Target, ribonuclease P protein component 1 from Thermoprotei: MRRGSDNIYHHILIGLETEIISSTDPSLENIKGIVVDETARTLKIYSPDDNKIRIVSKIGTVFKFKIPETMEEIIVMGDRLLGRPGQRIKKVIRI

Starting binder, a nanobody: EVQLVESGGGLVQPGGSLRLSCAASGFIIEYVAVSWVRQAPGKGLEWIGRIRFGDIIDYNPSLKSLVTISRDNSKNTLYLQMNSLRAEDTATYYCAKAGFGSNYLPPSLSNLDYWGQGTTVTVSS

Folding the sequences together gives this model.
Amino acid sequence: MRRGSDNIYHHILIGLETEIISSTDPSLENIKGIVVDETARTLKIYSPDDNKIRIVSKIGTVFKFKIPETMEEIIVMGDRLLGRPGQRIKKVIRI
Amino acid sequence: EVQLVESGGGLVQPGGSLRLSCAASGFIIEYVAVSWVRQAPGKGLEWIGRIRFGDIIDYNPSLKSLVTISRDNSKNTLYLQMNSLRAEDTATYYCAKAGFGSNYLPPSLSNLDYWGQGTTVTVSS
């Protein structure tokens, strides 16, 4: 199953381009980068523009992801991304 | 500050092989798409190929049998191996970094935001 806007919760987020739309930490807002690692509660994001790696909490953060297979951009509340990809797949019964 | 420095160019005999290097600084080459591009004398730019995060390599189909792209993340360096070189492979060879938002786009020269100065390869008897 290829990644798309309706199944992003099922897939590994590593490799996706992302932008932080909103955060409880204002210094993170508008940070753009590539997801280089993921834990149950965080995304590690590399920003080429300032050459920095940031560990960003999923809780309290709204992400925009670019889906390479469809070229769609989707906005996702980080609270809905809690858990690893396998855990999220178990919580989403279809697709 | 982003910099890309190509090296390894020079004079080579037809049928020979050459390995070009592109040393990157100011960004982590593992995570960003970086391309090889060449320009033969009096000709336009020709995209050769790129490597992206996850070791995904895309080649220009017309050059795929002649070149191999690789990367050494510990040295932050990109390589272009060229084999069976011909006079038509005489060119200046550049490496160039993709801008944010273009890592997954189809290859396009307009999506490359930082370029090296190039290294010249001359294939001649």

The site lay mostly on the target's strands. Binder CDR1 residues Ile28, Tyr31 and Val32 covered target Val36, Tyr46 and Pro48, while Phe53 of CDR2 rested on target Ile14, Gly15, Ile34 and Val36. CDR3 spanned the target's charged Glu17, Lys32 and Lys66 and reached its Pro68 and Met71. Numbering is sequential along each chain and follows no antibody scheme. All structures and binding effects were computed, not measured.

## Variant 1: I28S and G101D

Introduced together, I28S and G101D compromised predicted affinity. Ser28 kept isoleucine's contacts with target Tyr46, but Asp101 lost glycine's backbone hydrogen bond to target Lys66, and binder Asn103 lost its side-chain bond to target Glu17. Repulsion between Asp101 and Glu17 may have contributed, although neither substitution was tested alone.

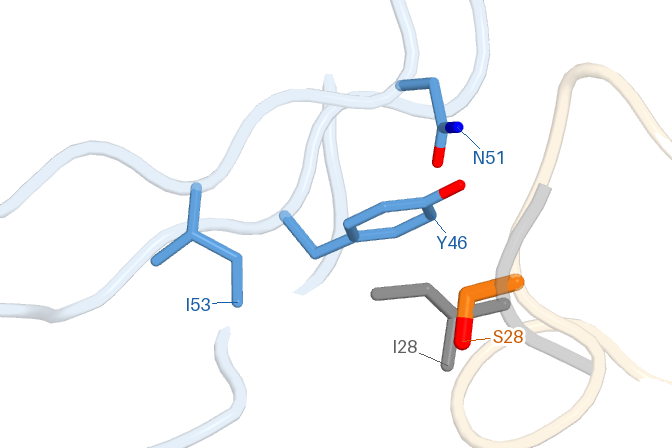
I28S near target Tyr46, Asn51 and Ile53, with the old side chain gray, the new one orange and target residues blue. Throughout, dashed lines are the polar contacts of just the one model drawn; the description keeps to bonds found in a majority of the models.

## Variant 2: G26H and F27Q

The predicted consequence of G26H with F27Q was greatly weakened binding. Gly26 and Phe27 of CDR1 had only grazed the target around Asn51, yet the variant could not be placed reliably. Such light contacts did not explain the loss; the pair may have supported the loop's shape.

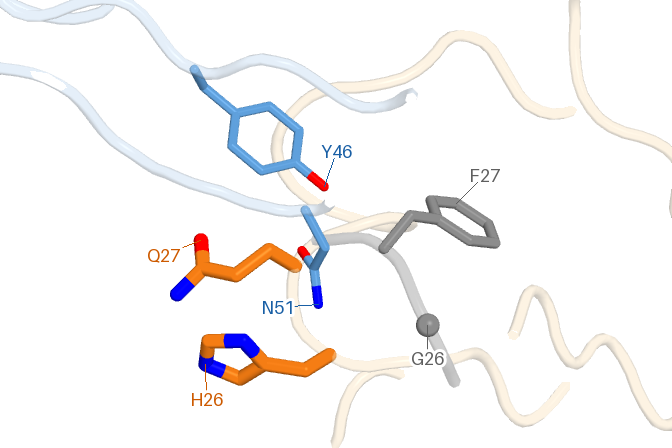
G26H and F27Q laid onto the earlier design's pose, near target Tyr46 and Asn51.

## Variant 3: N103L

With N103L in CDR3, modelled affinity held steady. Leucine kept the backbone hydrogen bond to target Glu17 and replaced asparagine's side-chain bond with packing, apparently an even trade. The substitution was not carried forward.

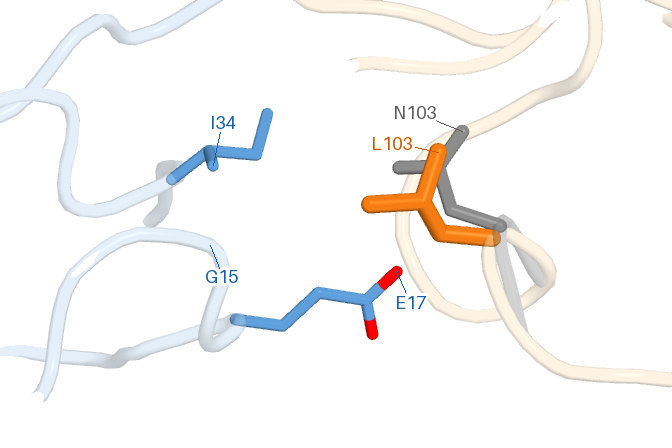
N103L beside target Gly15, Glu17 and Ile34.

## Variant 4: N103V

The N103V variant was expected to bind about as strongly as the starting design. Valine lay against target Glu17 without asparagine's hydrogen bonds, suggesting that a compact nonpolar contact could stand in for them. Asn103 stayed.

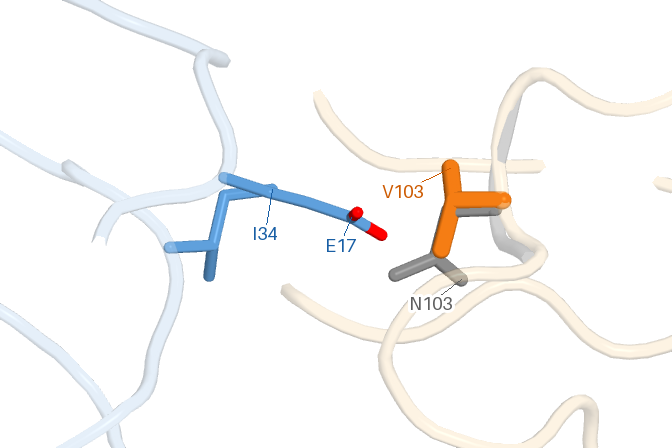
N103V beside target Glu17 and Ile34.

## Variant 5: I28F and Y104M

In predicted binding, I28F with Y104M underperformed the best design so far. Phe28 kept the target Tyr46 contacts and added Ile53. In CDR3, Met104 still touched target Pro68 but lost tyrosine's packing on Glu17 and hydrogen bond to the Gly15 backbone. The cost could not be assigned to either substitution.

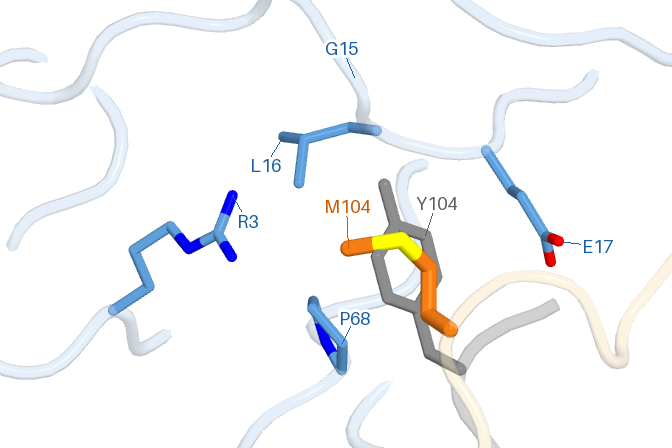
Y104M among target Gly15, Leu16, Glu17 and Pro68.

## Variant 6: Y104L

Binding was computed for Y104L, which neither helped nor hurt. Leucine gave up tyrosine's contacts with target Gly15 and Glu17 and settled against Leu16 and Pro68, where nonpolar packing may have compensated. It was not adopted.

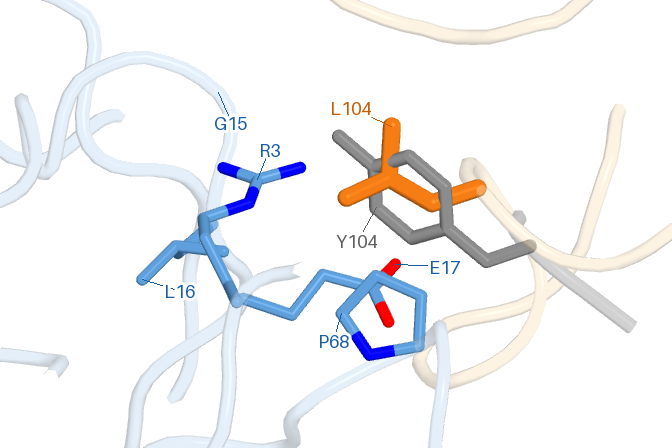
Y104L among target Gly15, Leu16, Glu17 and Pro68.

## Variant 7: I28E

Introduced into CDR1, I28E lowered predicted affinity. Glutamate preserved the backbone hydrogen bond and packing with target Tyr46, but partly burying a charge against that ring was probably costly. Binder Phe53 also lost target Ile34, though that had happened without penalty in Y104L.

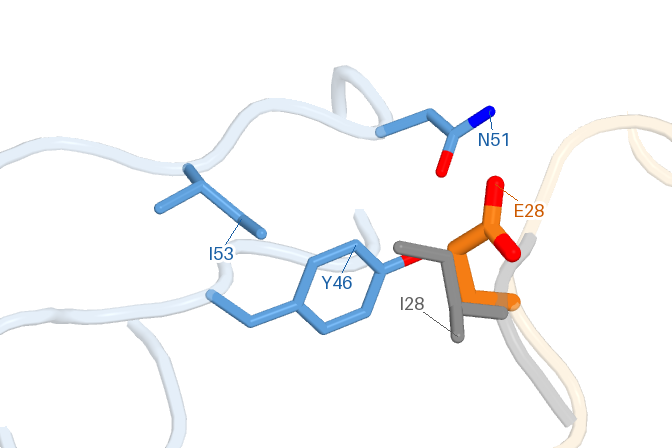
I28E near target Tyr46, Asn51 and Ile53.

## Variant 8: Y31F and F53I

Y31F with F53I resulted in weaker modelled binding. Phe31 sat on target Val36 and Tyr46 as tyrosine had, whereas Ile53 only skimmed the hydrophobic patch that phenylalanine had covered. Losing that broad ring was the likelier cause, although it was not isolated.

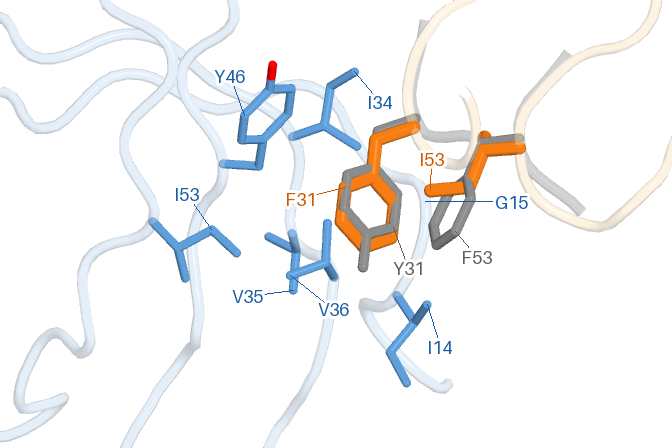
F53I and Y31F against target Ile14, Gly15, Ile34, Val36 and Tyr46.

## Variant 9: Y104T and L105Q

When CDR3 was modified by Y104T and L105Q, predicted affinity rose. Thr104 lost tyrosine's contacts with target Gly15 and Glu17, kept Pro68 and formed a backbone-to-backbone hydrogen bond with Glu69. Where leucine had touched target Met71, Gln105 lay along Lys66 and hydrogen-bonded to the backbone of Ile67 and Thr70.

Nearby, binder Phe100 gained target Thr18, and the backbone bond from binder Gly101 switched from target Lys66 to Glu17. The pair seemed to have reseated the loop, and this became the best design so far.

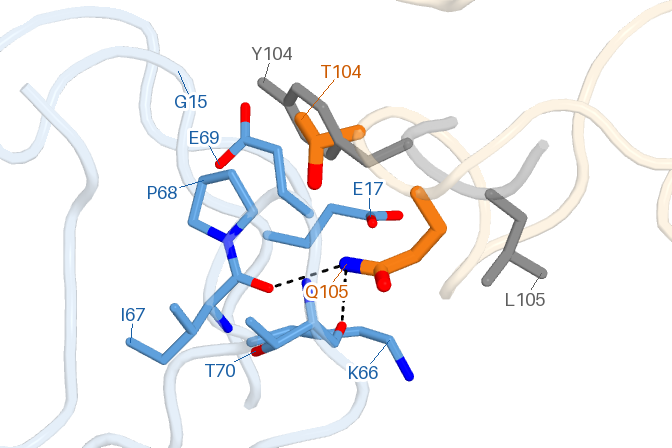
Y104T and L105Q with target Gly15, Glu17 and Lys66 through Thr70.

## Variant 10: G101A and N103K

The variant with G101A and N103K was expected to bind less strongly than the best design so far. Both positions lost their hydrogen bonds to target Glu17, and binder Thr104 and Gln105 no longer packed against target Pro68 and Lys66. Lysine formed no salt bridge with Glu17 and only brushed target Met71, suggesting a displaced loop.

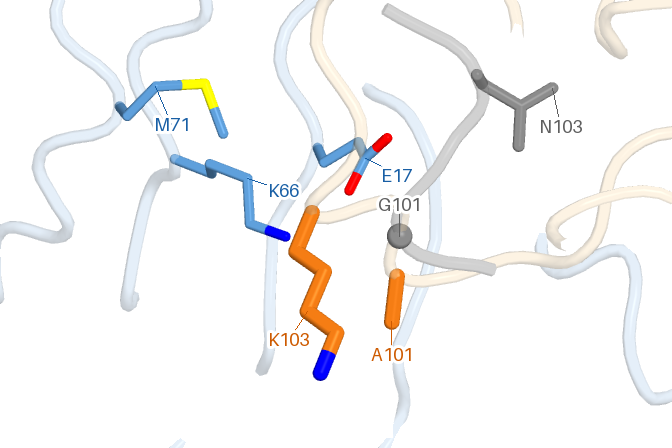
N103K and G101A near target Glu17, Lys66 and Met71, with the old binder laid onto the new pose.

## Variant 11: G101N and S102K

Modelled binding with G101N and S102K fell short of the best design so far. Asn101 kept the backbone bond to target Glu17 and added hydrogen bonds to Lys66 and Glu73. The Lys102 backbone bonded to Glu17, which serine had scarcely reached, while binder Phe100 lost its packing there. With so much apparently gained, the contacts did not readily explain the decline.

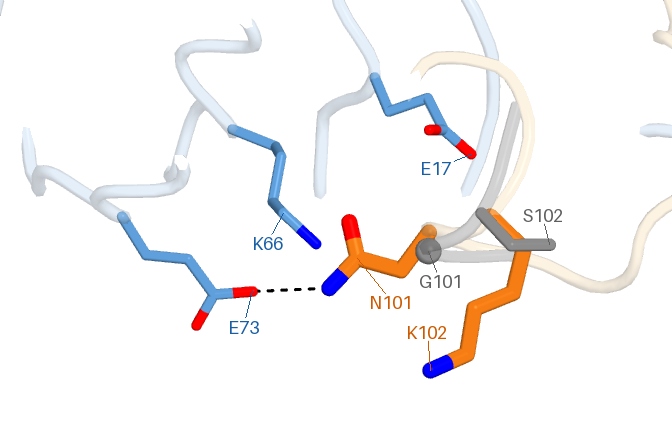
G101N and S102K near target Glu17, Lys66 and Glu73.

## Variant 12: S102N

Binding was computed for S102N, which hurt it. Asn102 gained a backbone hydrogen bond to target Glu17, but binder Gln105 lost its packing against target Lys66. As perhaps with lysine, a side chain larger than serine may have strained the loop.

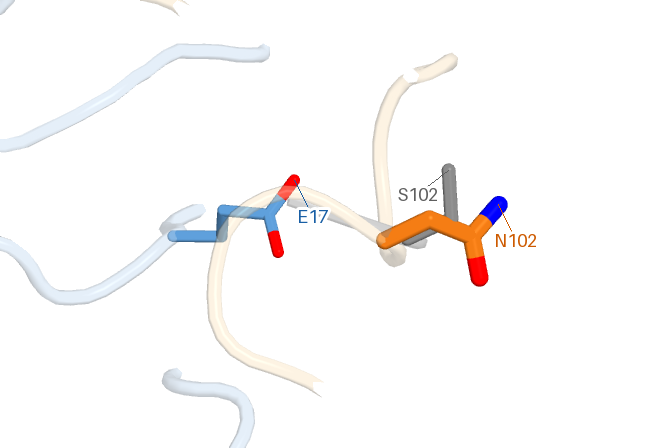
S102N beside target Glu17.

## Variant 13: G26S and F27Q

Introduced together, G26S and F27Q severely compromised predicted affinity. The original residues had lightly touched target Tyr46, Pro48 and Asn51, and without them no dependable binding arrangement emerged. F27Q was shared with variant 2, but Gly26 changed both times, so either position could have been responsible.

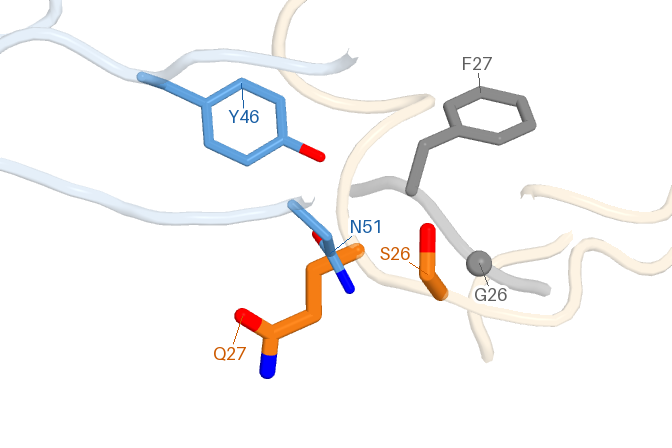
F27Q and G26S laid onto the earlier design's pose, near target Tyr46 and Asn51.

## Variant 14: Q105G

The predicted consequence of Q105G was strengthened binding. Glycine gave up glutamine's contacts with target Lys66, Ile67 and Thr70 and merely grazed Pro68. However, binder Gly101 regained its backbone bond to target Lys66, Asn103 reached target Ile34, and Thr104 hydrogen-bonded to target Glu17. Glycine's flexibility or small size probably let these neighbours settle more closely. This became the best design so far.

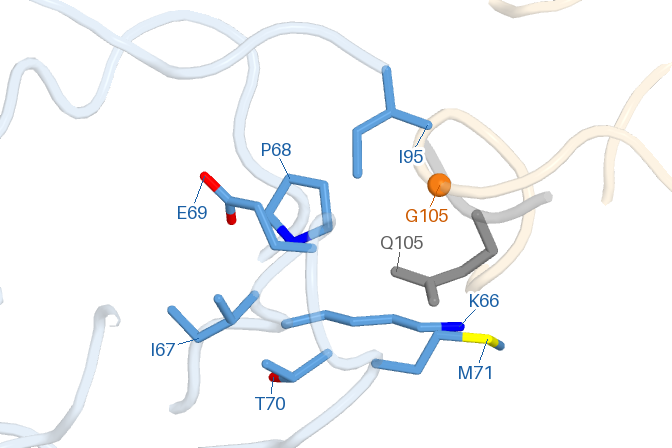
Q105G beside target Lys66 through Met71.

## Variant 15: F100H

With F100H in CDR3, modelled affinity stayed level. Histidine kept phenylalanine's packing on target Glu17 and Lys32 but not Thr18, suggesting that a more polar ring also suited this charged surface. Phe100 was retained.

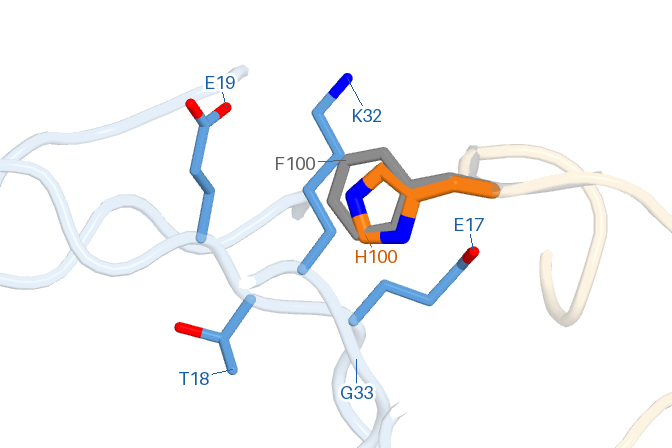
F100H against target Glu17, Thr18, Glu19 and Lys32.

## Variant 16: F27L and R50W

The variant with F27L and R50W was expected to bind about as strongly as the best design so far. Leu27 packed against target Tyr46 and Pro48, where phenylalanine had made little contact, while position 50 in CDR2 had no lasting target contact either way. Binder Ile28 and Lys97 gained target Ile53 and Pro48, respectively, but Thr104 lost its side-chain bond to target Glu17. These changes may have cancelled, and neither substitution was kept.

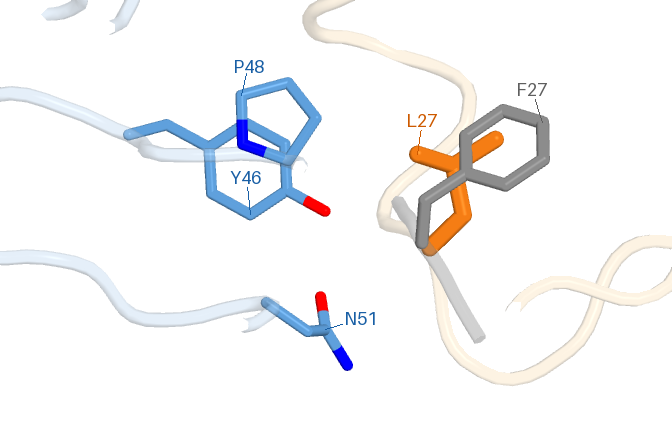
F27L near target Tyr46, Pro48 and Asn51.

## Variant 17: G26D and G101E

In predicted binding, G26D with G101E fell far below the best design so far. Asp26 remained peripheral, near target Asn51. Glu101 kept the backbone bond to target Lys66 but lost the one to Glu17, and binder Asn103 lost its side-chain bond there too. Charge repulsion was plausible, as with G101D, but so was a distorted CDR1.

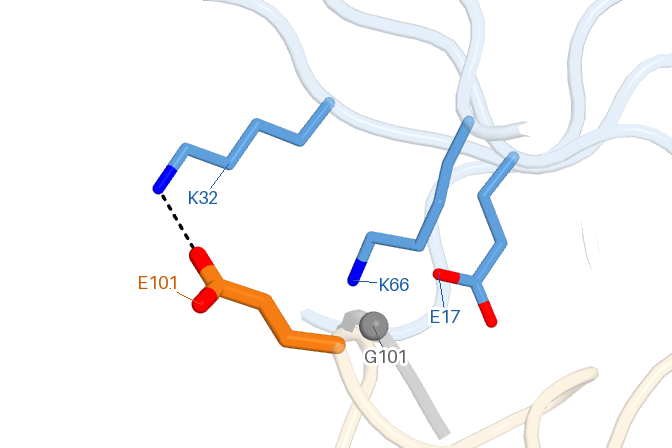
G101E among target Glu17, Lys32 and Lys66.

## Variant 18: N103R

Binding was computed for N103R, which hurt it greatly. Arginine still packed against target Glu17 and Ile34, but traded asparagine's hydrogen bonds to Glu17 for a salt bridge. Binder Thr104 lost its side-chain bond to Glu17, Phe100 lost target Thr18, and Val32 lost target Tyr46. Accommodating the long side chain probably cost more than the charge pair returned.

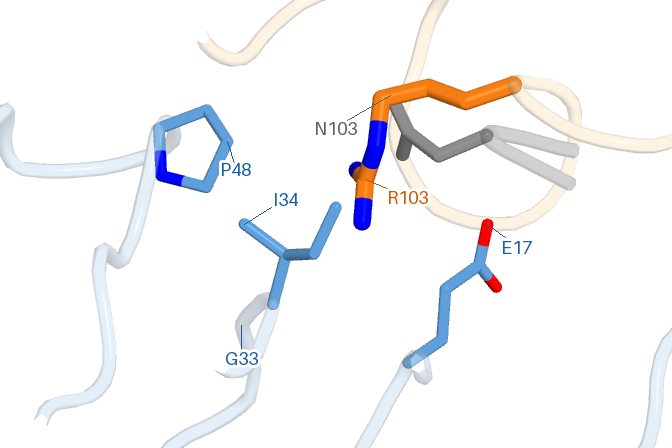
N103R near target Glu17, Gly33, Ile34 and Pro48.

## The final design

Variant 14 was the best overall: EVQLVESGGGLVQPGGSLRLSCAASGFIIEYVAVSWVRQAPGKGLEWIGRIRFGDIIDYNPSLKSLVTISRDNSKNTLYLQMNSLRAEDTATYYCAKAGFGSNTGPPSLSNLDYWGQGTTVTVSS

It differed from the start by Y104T and L105G and was predicted to bind better, with moderate confidence in the modelled interface.

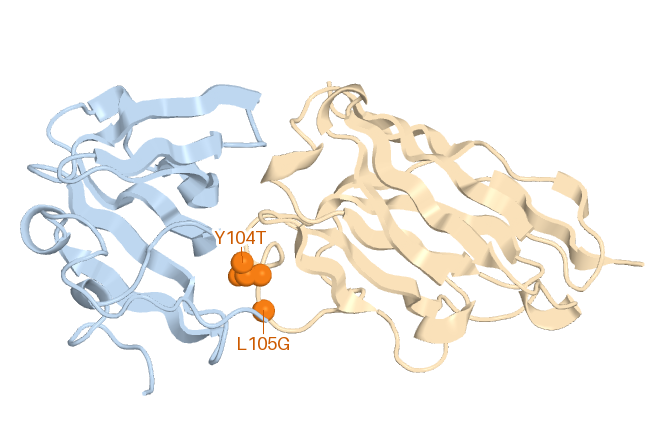
The whole final complex, with the target pale blue, the binder pale orange and the Y104T and L105G substitutions as orange spheres.

## What the target wants

The predictions favored nonpolar and aromatic side chains on the target's hydrophobic surface: binder Ile28, Tyr31 and Val32 around target Tyr46, and Phe53 over target Ile14, Gly15 and Val36. Around target Glu17, they favored a CDR3 with a ring at 100, glycine at 101, serine at 102 and a modest uncharged residue at 103. Threonine at 104 with glycine at 105 completed the best combination, apparently by letting the loop hydrogen-bond closely to target Glu17 and Lys66.

The predictions argued against glutamate at binder position 28, long cationic side chains at 103 and enlarging Ser102. On the evidence of paired substitutions only, they also disfavored replacing Gly101, removing the Phe53 ring, and changing Gly26 together with Phe27. A new hydrogen bond or salt bridge was no assurance of better predicted binding when neighbouring contacts gave way.